Scientist: A helical glutamine sits at the heart of this site on a dinitrogenase iron-molybdenum cofactor biosynthesis protein from Bacteroidales.

The target is: MKVAITSSGKELTSLPDKRFGRCNYFVIYDTENDSVEVVDNPNRDHNEGAGPAAVQLIASKGAGKIITGHLGDKAATVAKRLGMEMTPLDDNQRSVEEVIQMIRQNN

The starting nanobody, numbered sequentially rather than by an antibody scheme, is: QVQLQESGGGLVQAGGSLRLSCAASGSTLSNLSVGWYRQAPGKQREFVAISIPTQLAYAGSVKGRFTISRDNAKNTVYLQMNSLEPEDTAVYYCNVVRGSAIYWGQGTQVTVSA

The two are predicted to dock like this:
């Protein structure tokens, strides 16, 4: 399964981004291959429809789960209707790579 | 570079039907995520329907009335809109996700009169 994590930077040592639709990057972690793809969020500068379009983007990458701080109601609706799981981001300052390690331990 | 052209909009009375088309050039649409969005006057652009290779999703307000479909031979995605209501009045946009990029069409106007 692929998991999308919102990230403030390109590096896995970056902190996750608390925003979803306007986050800087998505990190797509594949639990089956233990591989990572970093995706620049083309919607971060858009004023309208950023949340639903971001869900569409990560779903097109095959993500079945979202880990992010805030997921607005319209984005959450799209994610739910696409059958995606949504997990709120821990605010304990874990880096993206630490979030990945937690996913790996539970897989 | 993917270019998208919406068509099929127009004026229709409540209860009527329209079929929107989104024709693509510059890339094949098979295996790509395609979406339909709409923007009514004074409102934010909102999700209508999304087709990814394995799943479909619809906004609750259009579920059961609208159907997204593909014709890969024509490199075109459709939005069949039935039982139209005045609240469906908007500019409708299609988009395509290719790699990490999202490509948008210019929009087609749909106006539903009471």

Colleague: That glutamine is the target's Gln56, hydrogen-bonded to the binder's Ser33, Tyr37 and Asn95. The structures and binding effects we discuss are all model predictions, not experimental findings. Each candidate is compared with the parent, meaning the best design so far.

Scientist: In the binder's CDR2, Leu56 grazes target Arg81 and Leu82, and Tyr58 hydrogen-bonds through its backbone to that arginine. Is Leu56 to Tyr with Tyr58 to Phe worth synthesizing for tighter binding?

Colleague: No, it is predicted to bind worse. No reliable pose emerges, so contacts cannot tell us which change is responsible.

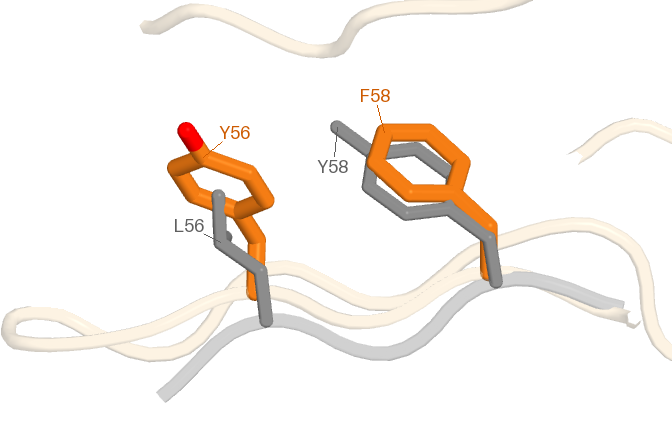
Leu56 to Tyr and Tyr58 to Phe are laid onto the parent's pose, with old side chains gray, new ones orange and target residues blue, though none is near enough to appear here. The close-ups each come from a single predicted structure, whose polar contacts are dashed; the text follows the consensus of the predictions, so the two can differ.

Scientist: Binder Ala59 brushes target Arg81. Tell me whether Ala59 to Met leaves binding better or worse.

Colleague: Worse, by prediction. The binder cannot be placed with confidence; perhaps methionine is awkward to accommodate here, but that is a guess.

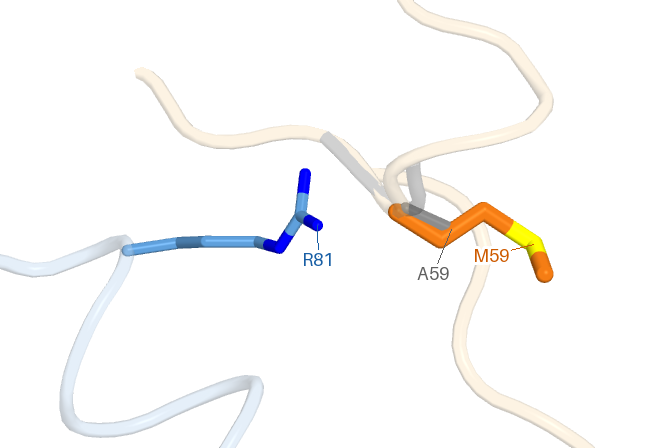
Ala59 to Met is laid onto the parent's pose beside target Arg81.

Scientist: Binder Ser33 bonds to target Gln56 and rests against Ser60, while binder Ser100 skims a target patch including Val39 and Lys61. Would Ser33 to Pro with Ser100 to Tyr make a stronger or weaker binder?

Colleague: Weaker in the model, with no trustworthy pose. Proline removes a hydrogen-bonding hydroxyl and restricts the backbone, while tyrosine demands far more room than serine. Either could be the trouble.

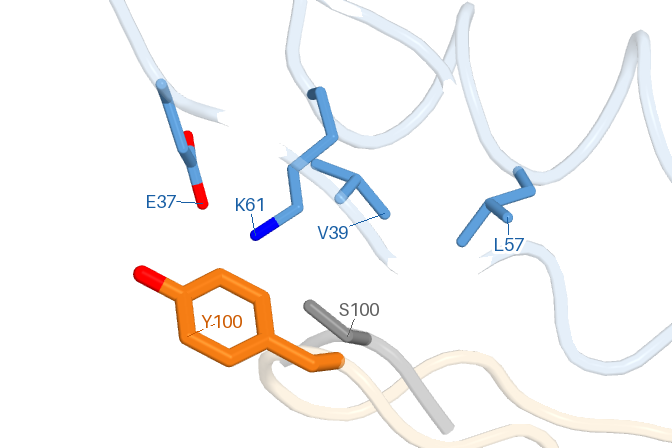
Ser100 to Tyr is laid onto the parent's pose near target Glu37, Val39, Leu57 and Lys61.

Scientist: Binder Gln55 lies against target Leu82 and bonds to its backbone. Val97, in CDR3, sits on target Gln56, Leu57 and Ser60. What does Gln55 to Lys with Val97 to Ile do to affinity?

Colleague: It raises predicted affinity, and this becomes the parent. Both new residues keep those contacts, though binder Ser33 loses its packing against target Ser60. Isoleucine's extra carbon might fill space against the helix, or lysine might suit the backbone oxygen better; this pairing cannot separate them.

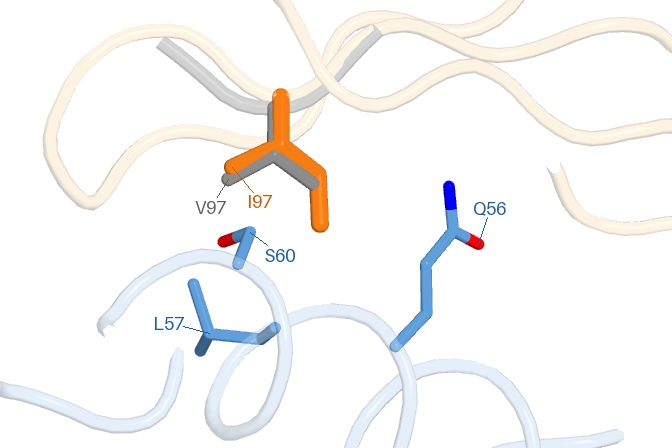
Val97 to Ile is shown with target Gln56, Leu57 and Ser60.

Scientist: Pro53, in CDR2, has no lasting contact with the target. Is Pro53 to Phe worth making if I want tighter binding?

Colleague: Yes, likely worth it on the prediction, and it is carried forward. Phenylalanine just reaches target Ala59 and Ser60. Such light contact explains little, but the ring may cover some helix surface, or removing proline may let the loop settle differently.

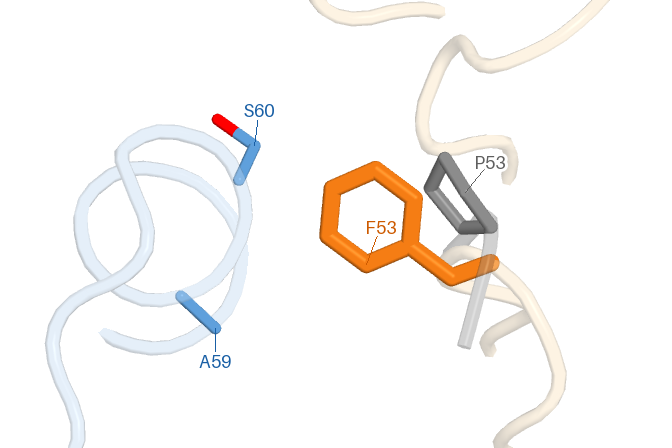
Pro53 to Phe is shown with target Ala59 and Ser60.

Scientist: Binder Ile50 leans on target Gln56, and binder Ile102 on target Pro42. Is binding better or worse with Ile50 to Val and Ile102 to Tyr?

Colleague: Neither; computed binding looks about equal, so the parent stays. Valine meets target Gln56 and Leu82. Tyrosine covers target Pro42, Asn43 and Ala53, hydrogen-bonding to Asn43 and the Ala53 backbone. Those bonds may only repay the cost of taking polar groups out of water, or the changes may offset each other.

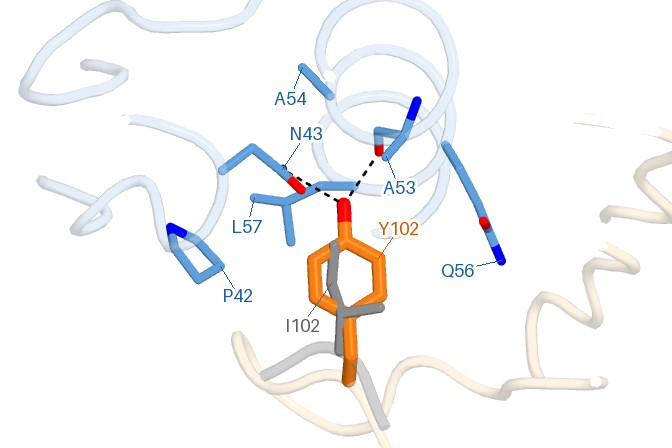
Ile102 to Tyr appears among target residues including Pro42, Asn43 and Ala53.

Scientist: Asn95, in CDR3, hydrogen-bonds to target Gln56. With Asn95 to Leu, would you call the binder stronger or weaker?

Colleague: Weaker, as modelled. Leucine only grazes target Ala53 and Gln56. Elsewhere, binder Tyr37 replaces Phe47 against target Pro52, the binder's Val34 backbone bonds to target Gln56, and binder Glu46 forms a salt bridge with target Lys74. Those gains apparently fail to compensate. Leucine resembles asparagine in shape but lacks its amide, so the glutamine probably needs a polar partner here.

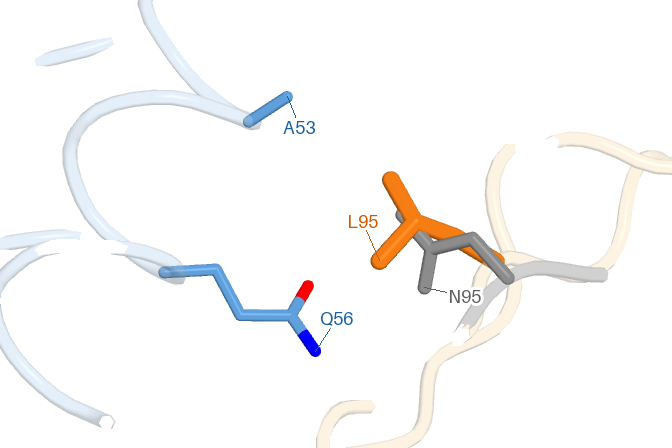
Asn95 to Leu is shown with target Ala53 and Gln56.

Scientist: Binder Ile97 rests on target Gln56, Leu57 and Ser60, and binder Gly99 skirts target Leu57, Ser60 and Lys61. How does affinity respond to Ile97 to Leu with Gly99 to Arg?

Colleague: Predicted affinity falls sharply. Leucine loses target Ser60, arginine finds no steady partner, and binder Tyr37 stops packing against target Ala53. Leucine's different branching may fit the helix poorly. Alternatively, the loop may need glycine's flexibility, or suffer from a positive charge near target Lys61.

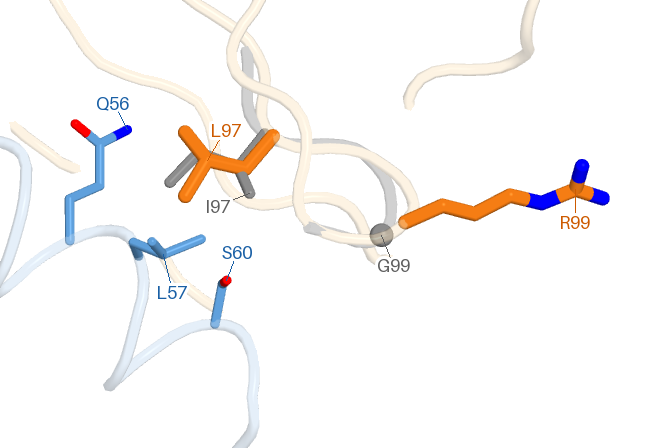
Ile97 to Leu and Gly99 to Arg appear with target Gln56, Leu57 and Ser60.

Scientist: Binder Tyr58 makes its backbone bond to target Arg81, which binder Ala59 lightly touches. Would Tyr58 to Val with Ala59 to Leu be worth synthesizing for a tighter grip?

Colleague: Probably not; predicted binding looks unchanged, and neither change is kept. Valine preserves the bond, while leucine makes no consistent contact. A bond made by the backbone can survive a very different side chain, which may explain the tolerance.

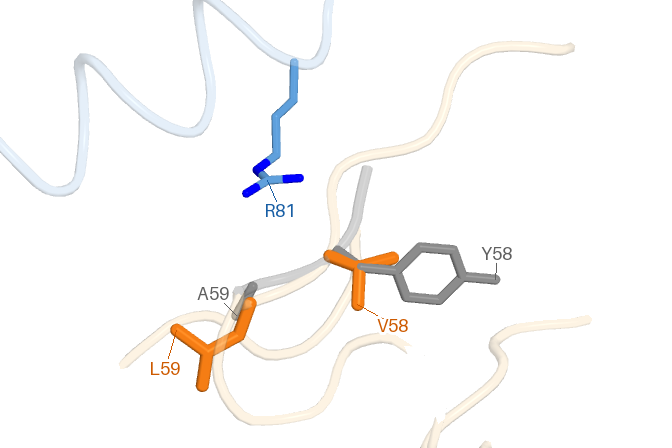
Tyr58 to Val and Ala59 to Leu appear with target Arg81.

Scientist: Val34, in CDR1, only brushes target Gln56. Does Val34 to Thr bind better or worse than the parent?

Colleague: Neither; the model has them about equal, so the parent stands. Threonine has the same faint contact and nearly the same shape, so the target probably sees little difference.

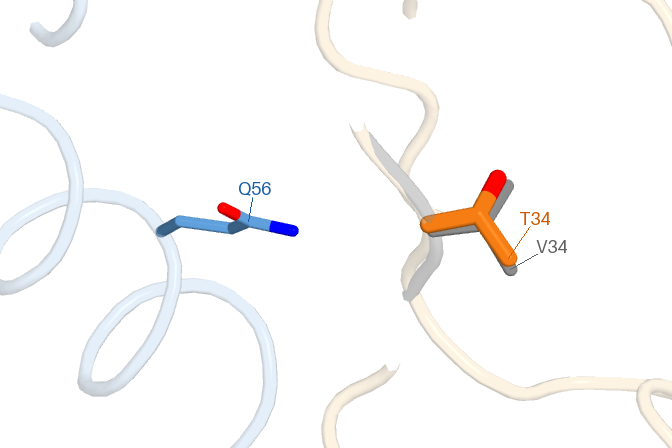
Val34 to Thr is shown with target Gln56.

Scientist: Binder Ile97 covers target Gln56, Leu57 and Ser60, and in this parent Ser100 hydrogen-bonds to target Lys61. Would Ile97 to Gly with Ser100 to Glu be stronger or weaker?

Colleague: Far weaker by prediction, with no dependable pose. Glycine removes the side chain that lay on the helix and loosens the loop, a plausible cause, though glutamate could also be repelled by target Glu37 and Asp40.

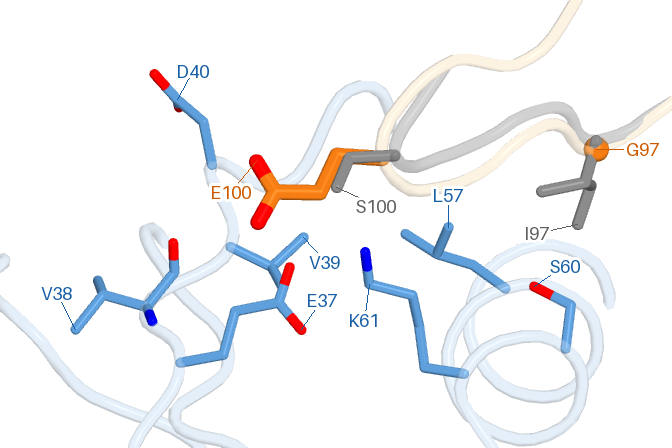
Ile97 to Gly and Ser100 to Glu are laid onto the parent's pose near target residues including Glu37, Asp40, Leu57 and Lys61.

Scientist: Binder Leu56 grazes target Arg81, and binder Ile102 sits against target Pro42. What do Leu56 to Tyr and Ile102 to Leu together do to affinity?

Colleague: They lower computed affinity. Tyrosine merely skims target Arg81 and Leu82, and leucine only brushes target Pro42, Asn43 and Ala53, although binder Tyr37 gains a bond to that alanine's backbone. Looser packing on the proline may matter, but this tyrosine also appears in an earlier losing candidate, so both changes are suspect.

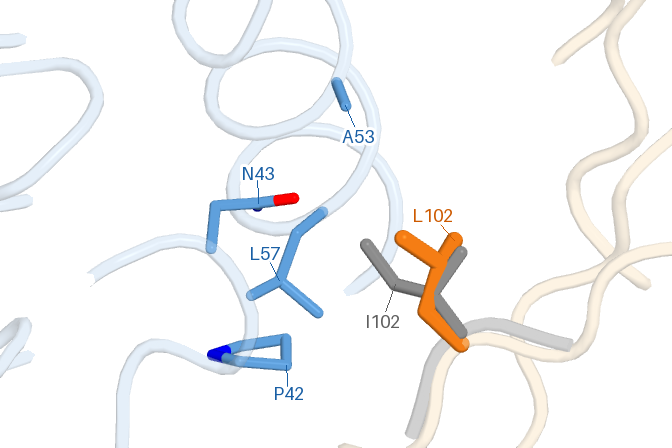
Ile102 to Leu is shown with target Pro42, Asn43, Ala53 and Leu57.

Scientist: Binder Ile52 lies against target Ala59 and Leu82, while binder Val34 still brushes target Gln56. For tighter binding, is Val34 to Thr with Ile52 to Val worth making?

Colleague: Yes, it is expected to bind better, and becomes the parent. Both positions keep their contacts. Meanwhile binder Tyr37 bonds to the target's Ala53 backbone, and binder Ile50 and Phe53 settle against target Val78 and Ser60, respectively. Since Val34 to Thr alone looks neutral, Ile52 to Val is the likelier cause, possibly with threonine's help. A smaller side chain may let its neighbours approach the target.

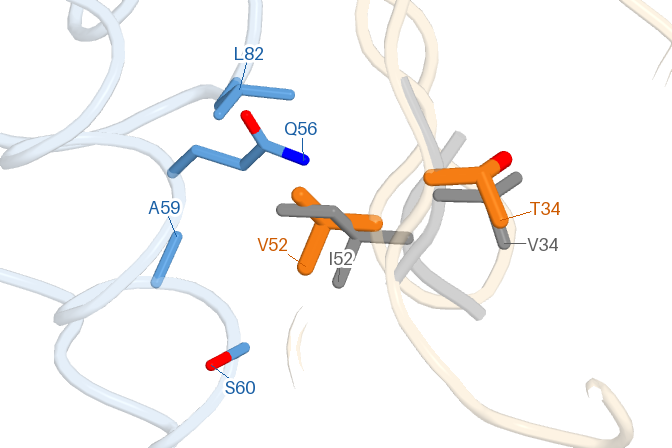
Ile52 to Val and Val34 to Thr appear with target Gln56, Ala59, Ser60 and Leu82.

Scientist: Binder Asn31 has no regular target partner, whereas binder Ala57 nestles against target Val78, Arg81 and Leu82. Tell me whether Asn31 to Gly with Ala57 to Val is better or worse.

Colleague: Neither; predicted binding is similar, and the parent remains. Glycine also lacks a partner, and valine keeps target Arg81 and Leu82 but loses Val78. The extra bulk seems tolerated without adding useful packing.

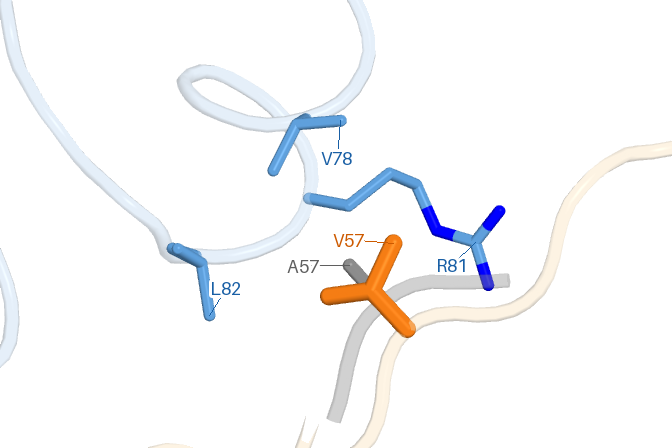
Ala57 to Val is shown with target Val78, Arg81 and Leu82.

Scientist: Binder Ile97 meets target Gln56, Leu57 and Ser60, and binder Ile102 now meets target Pro42 and Ala53. Would Ile97 to Gln with Ile102 to Ser give a stronger or weaker binder?

Colleague: Much weaker, the model says. Glutamine bonds to the target backbone at Ala53 and Leu57 but loses Ser60, and serine keeps only target Pro42. Binder Val52 also lets go of target Leu82, and binder Ser100 loses its bond to target Lys61. New polar bonds seem a poor exchange for nonpolar packing here, though neither change is isolated.

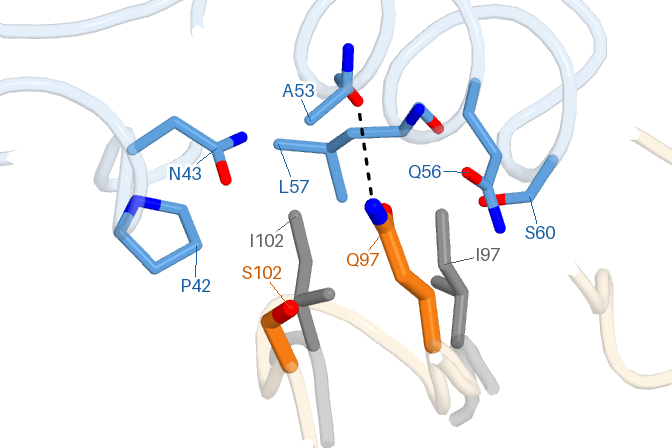
Ile97 to Gln and Ile102 to Ser appear with target residues including Pro42, Ala53, Gln56 and Leu57.

Scientist: Binder Ala57 touches target Val78, Arg81 and Leu82, and binder Ser100 bonds to target Lys61. What happens to affinity with Ala57 to Val and Ser100 to Gly?

Colleague: It drops in the prediction. Valine again loses target Val78, and glycine gives up the lysine bond, leaving only glancing contacts. Because the same valine is tolerated in another candidate, I suspect the missing serine hydroxyl or a floppier loop.

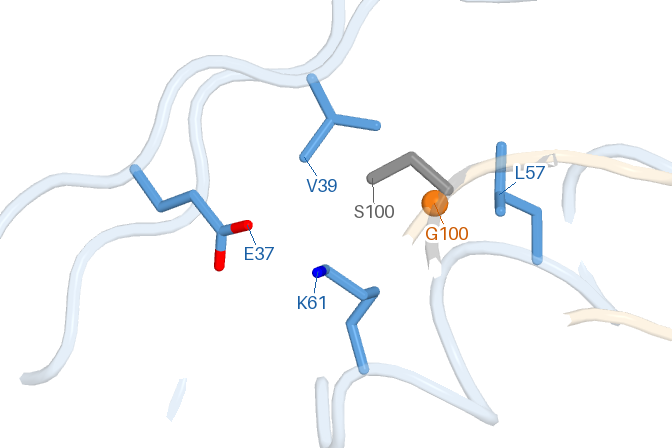
Ser100 to Gly is shown with target Glu37, Val39, Leu57 and Lys61.

Scientist: Binder Thr34 grazes target Gln56, and Ser100 has that bond to target Lys61. Is Thr34 to Asp with Ser100 to Asn worth synthesizing to tighten binding?

Colleague: Probably not; modelled binding looks unchanged, so we keep the parent. Aspartate still only grazes, while asparagine retains the lysine bond and rests on target Val39. Binder Leu32, Ser33 and Tyr37 gain packing against target Ser60, Gln56 and Pro52, respectively, without evident benefit. Asparagine's amide can apparently stand in for serine's hydroxyl.

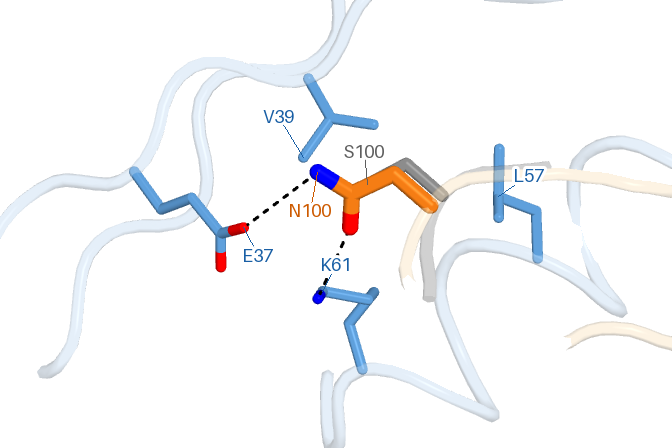
Ser100 to Asn is shown with target Glu37, Val39, Leu57 and Lys61.

Scientist: Binder Thr54 makes no sustained contact, and Ile97 lies on target Gln56, Leu57 and Ser60. Does Thr54 to Gly with Ile97 to Val leave binding better or worse?

Colleague: Neither; it is predicted to be about equal, and the parent is retained. Glycine has no steady contact either, and valine keeps isoleucine's partners. Both branch next to the backbone and seem to fit. That hints, without proving it, that Gln55 to Lys drives the earlier paired gain.

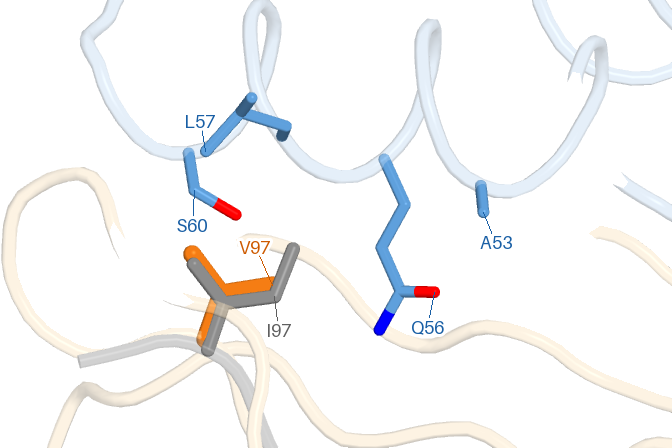
Ile97 to Val is shown with target Ala53, Gln56, Leu57 and Ser60.

Scientist: Which design comes out best overall?

Colleague: The one carrying Val34 to Thr, Ile52 to Val, Pro53 to Phe, Gln55 to Lys and Val97 to Ile. It is predicted to bind far better than the start, with a confidently modelled interface.

Its sequence is: QVQLQESGGGLVQAGGSLRLSCAASGSTLSNLSTGWYRQAPGKQREFVAISVFTKLAYAGSVKGRFTISRDNAKNTVYLQMNSLEPEDTAVYYCNVIRGSAIYWGQGTQVTVSA

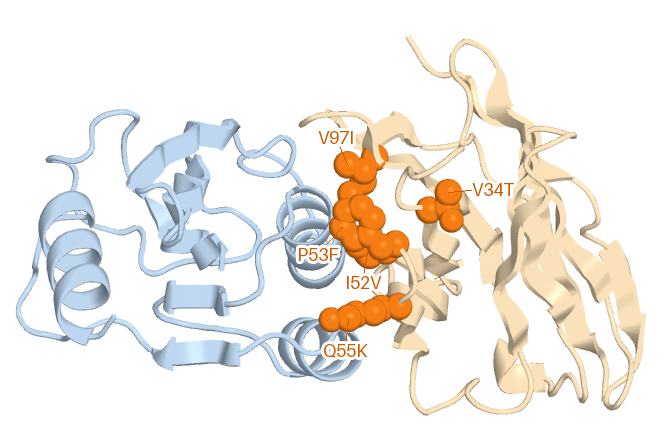
The final complex shows the target in pale blue, the binder in pale orange and side chains that differ from the start as orange spheres.

Scientist: So what does this target want from a binder?

Colleague: The predictions favor polar partners for target Gln56, supplied by binder Ser33, Tyr37 and Asn95, with nonpolar packing around them. In CDR3, that means isoleucine or valine at 97 against the helix, isoleucine or perhaps tyrosine at 102 against target Pro42, and a small hydrogen-bonding residue at 100 for target Lys61.

In CDR2, they favor valine at 52, phenylalanine at 53, possibly lysine at 55, and a compact residue at 57. Together with binder Phe47 and Ile50, these cover the target's helical surface around Ala59, Ser60, Val78 and Leu82.

They argue against leucine at binder position 95, methionine at 59, and candidates that strip away the side chain at 100 or the branched nonpolar one at 97, although the evidence for 97 and 100 comes from paired changes. Extra contacts alone do not reliably improve predicted binding.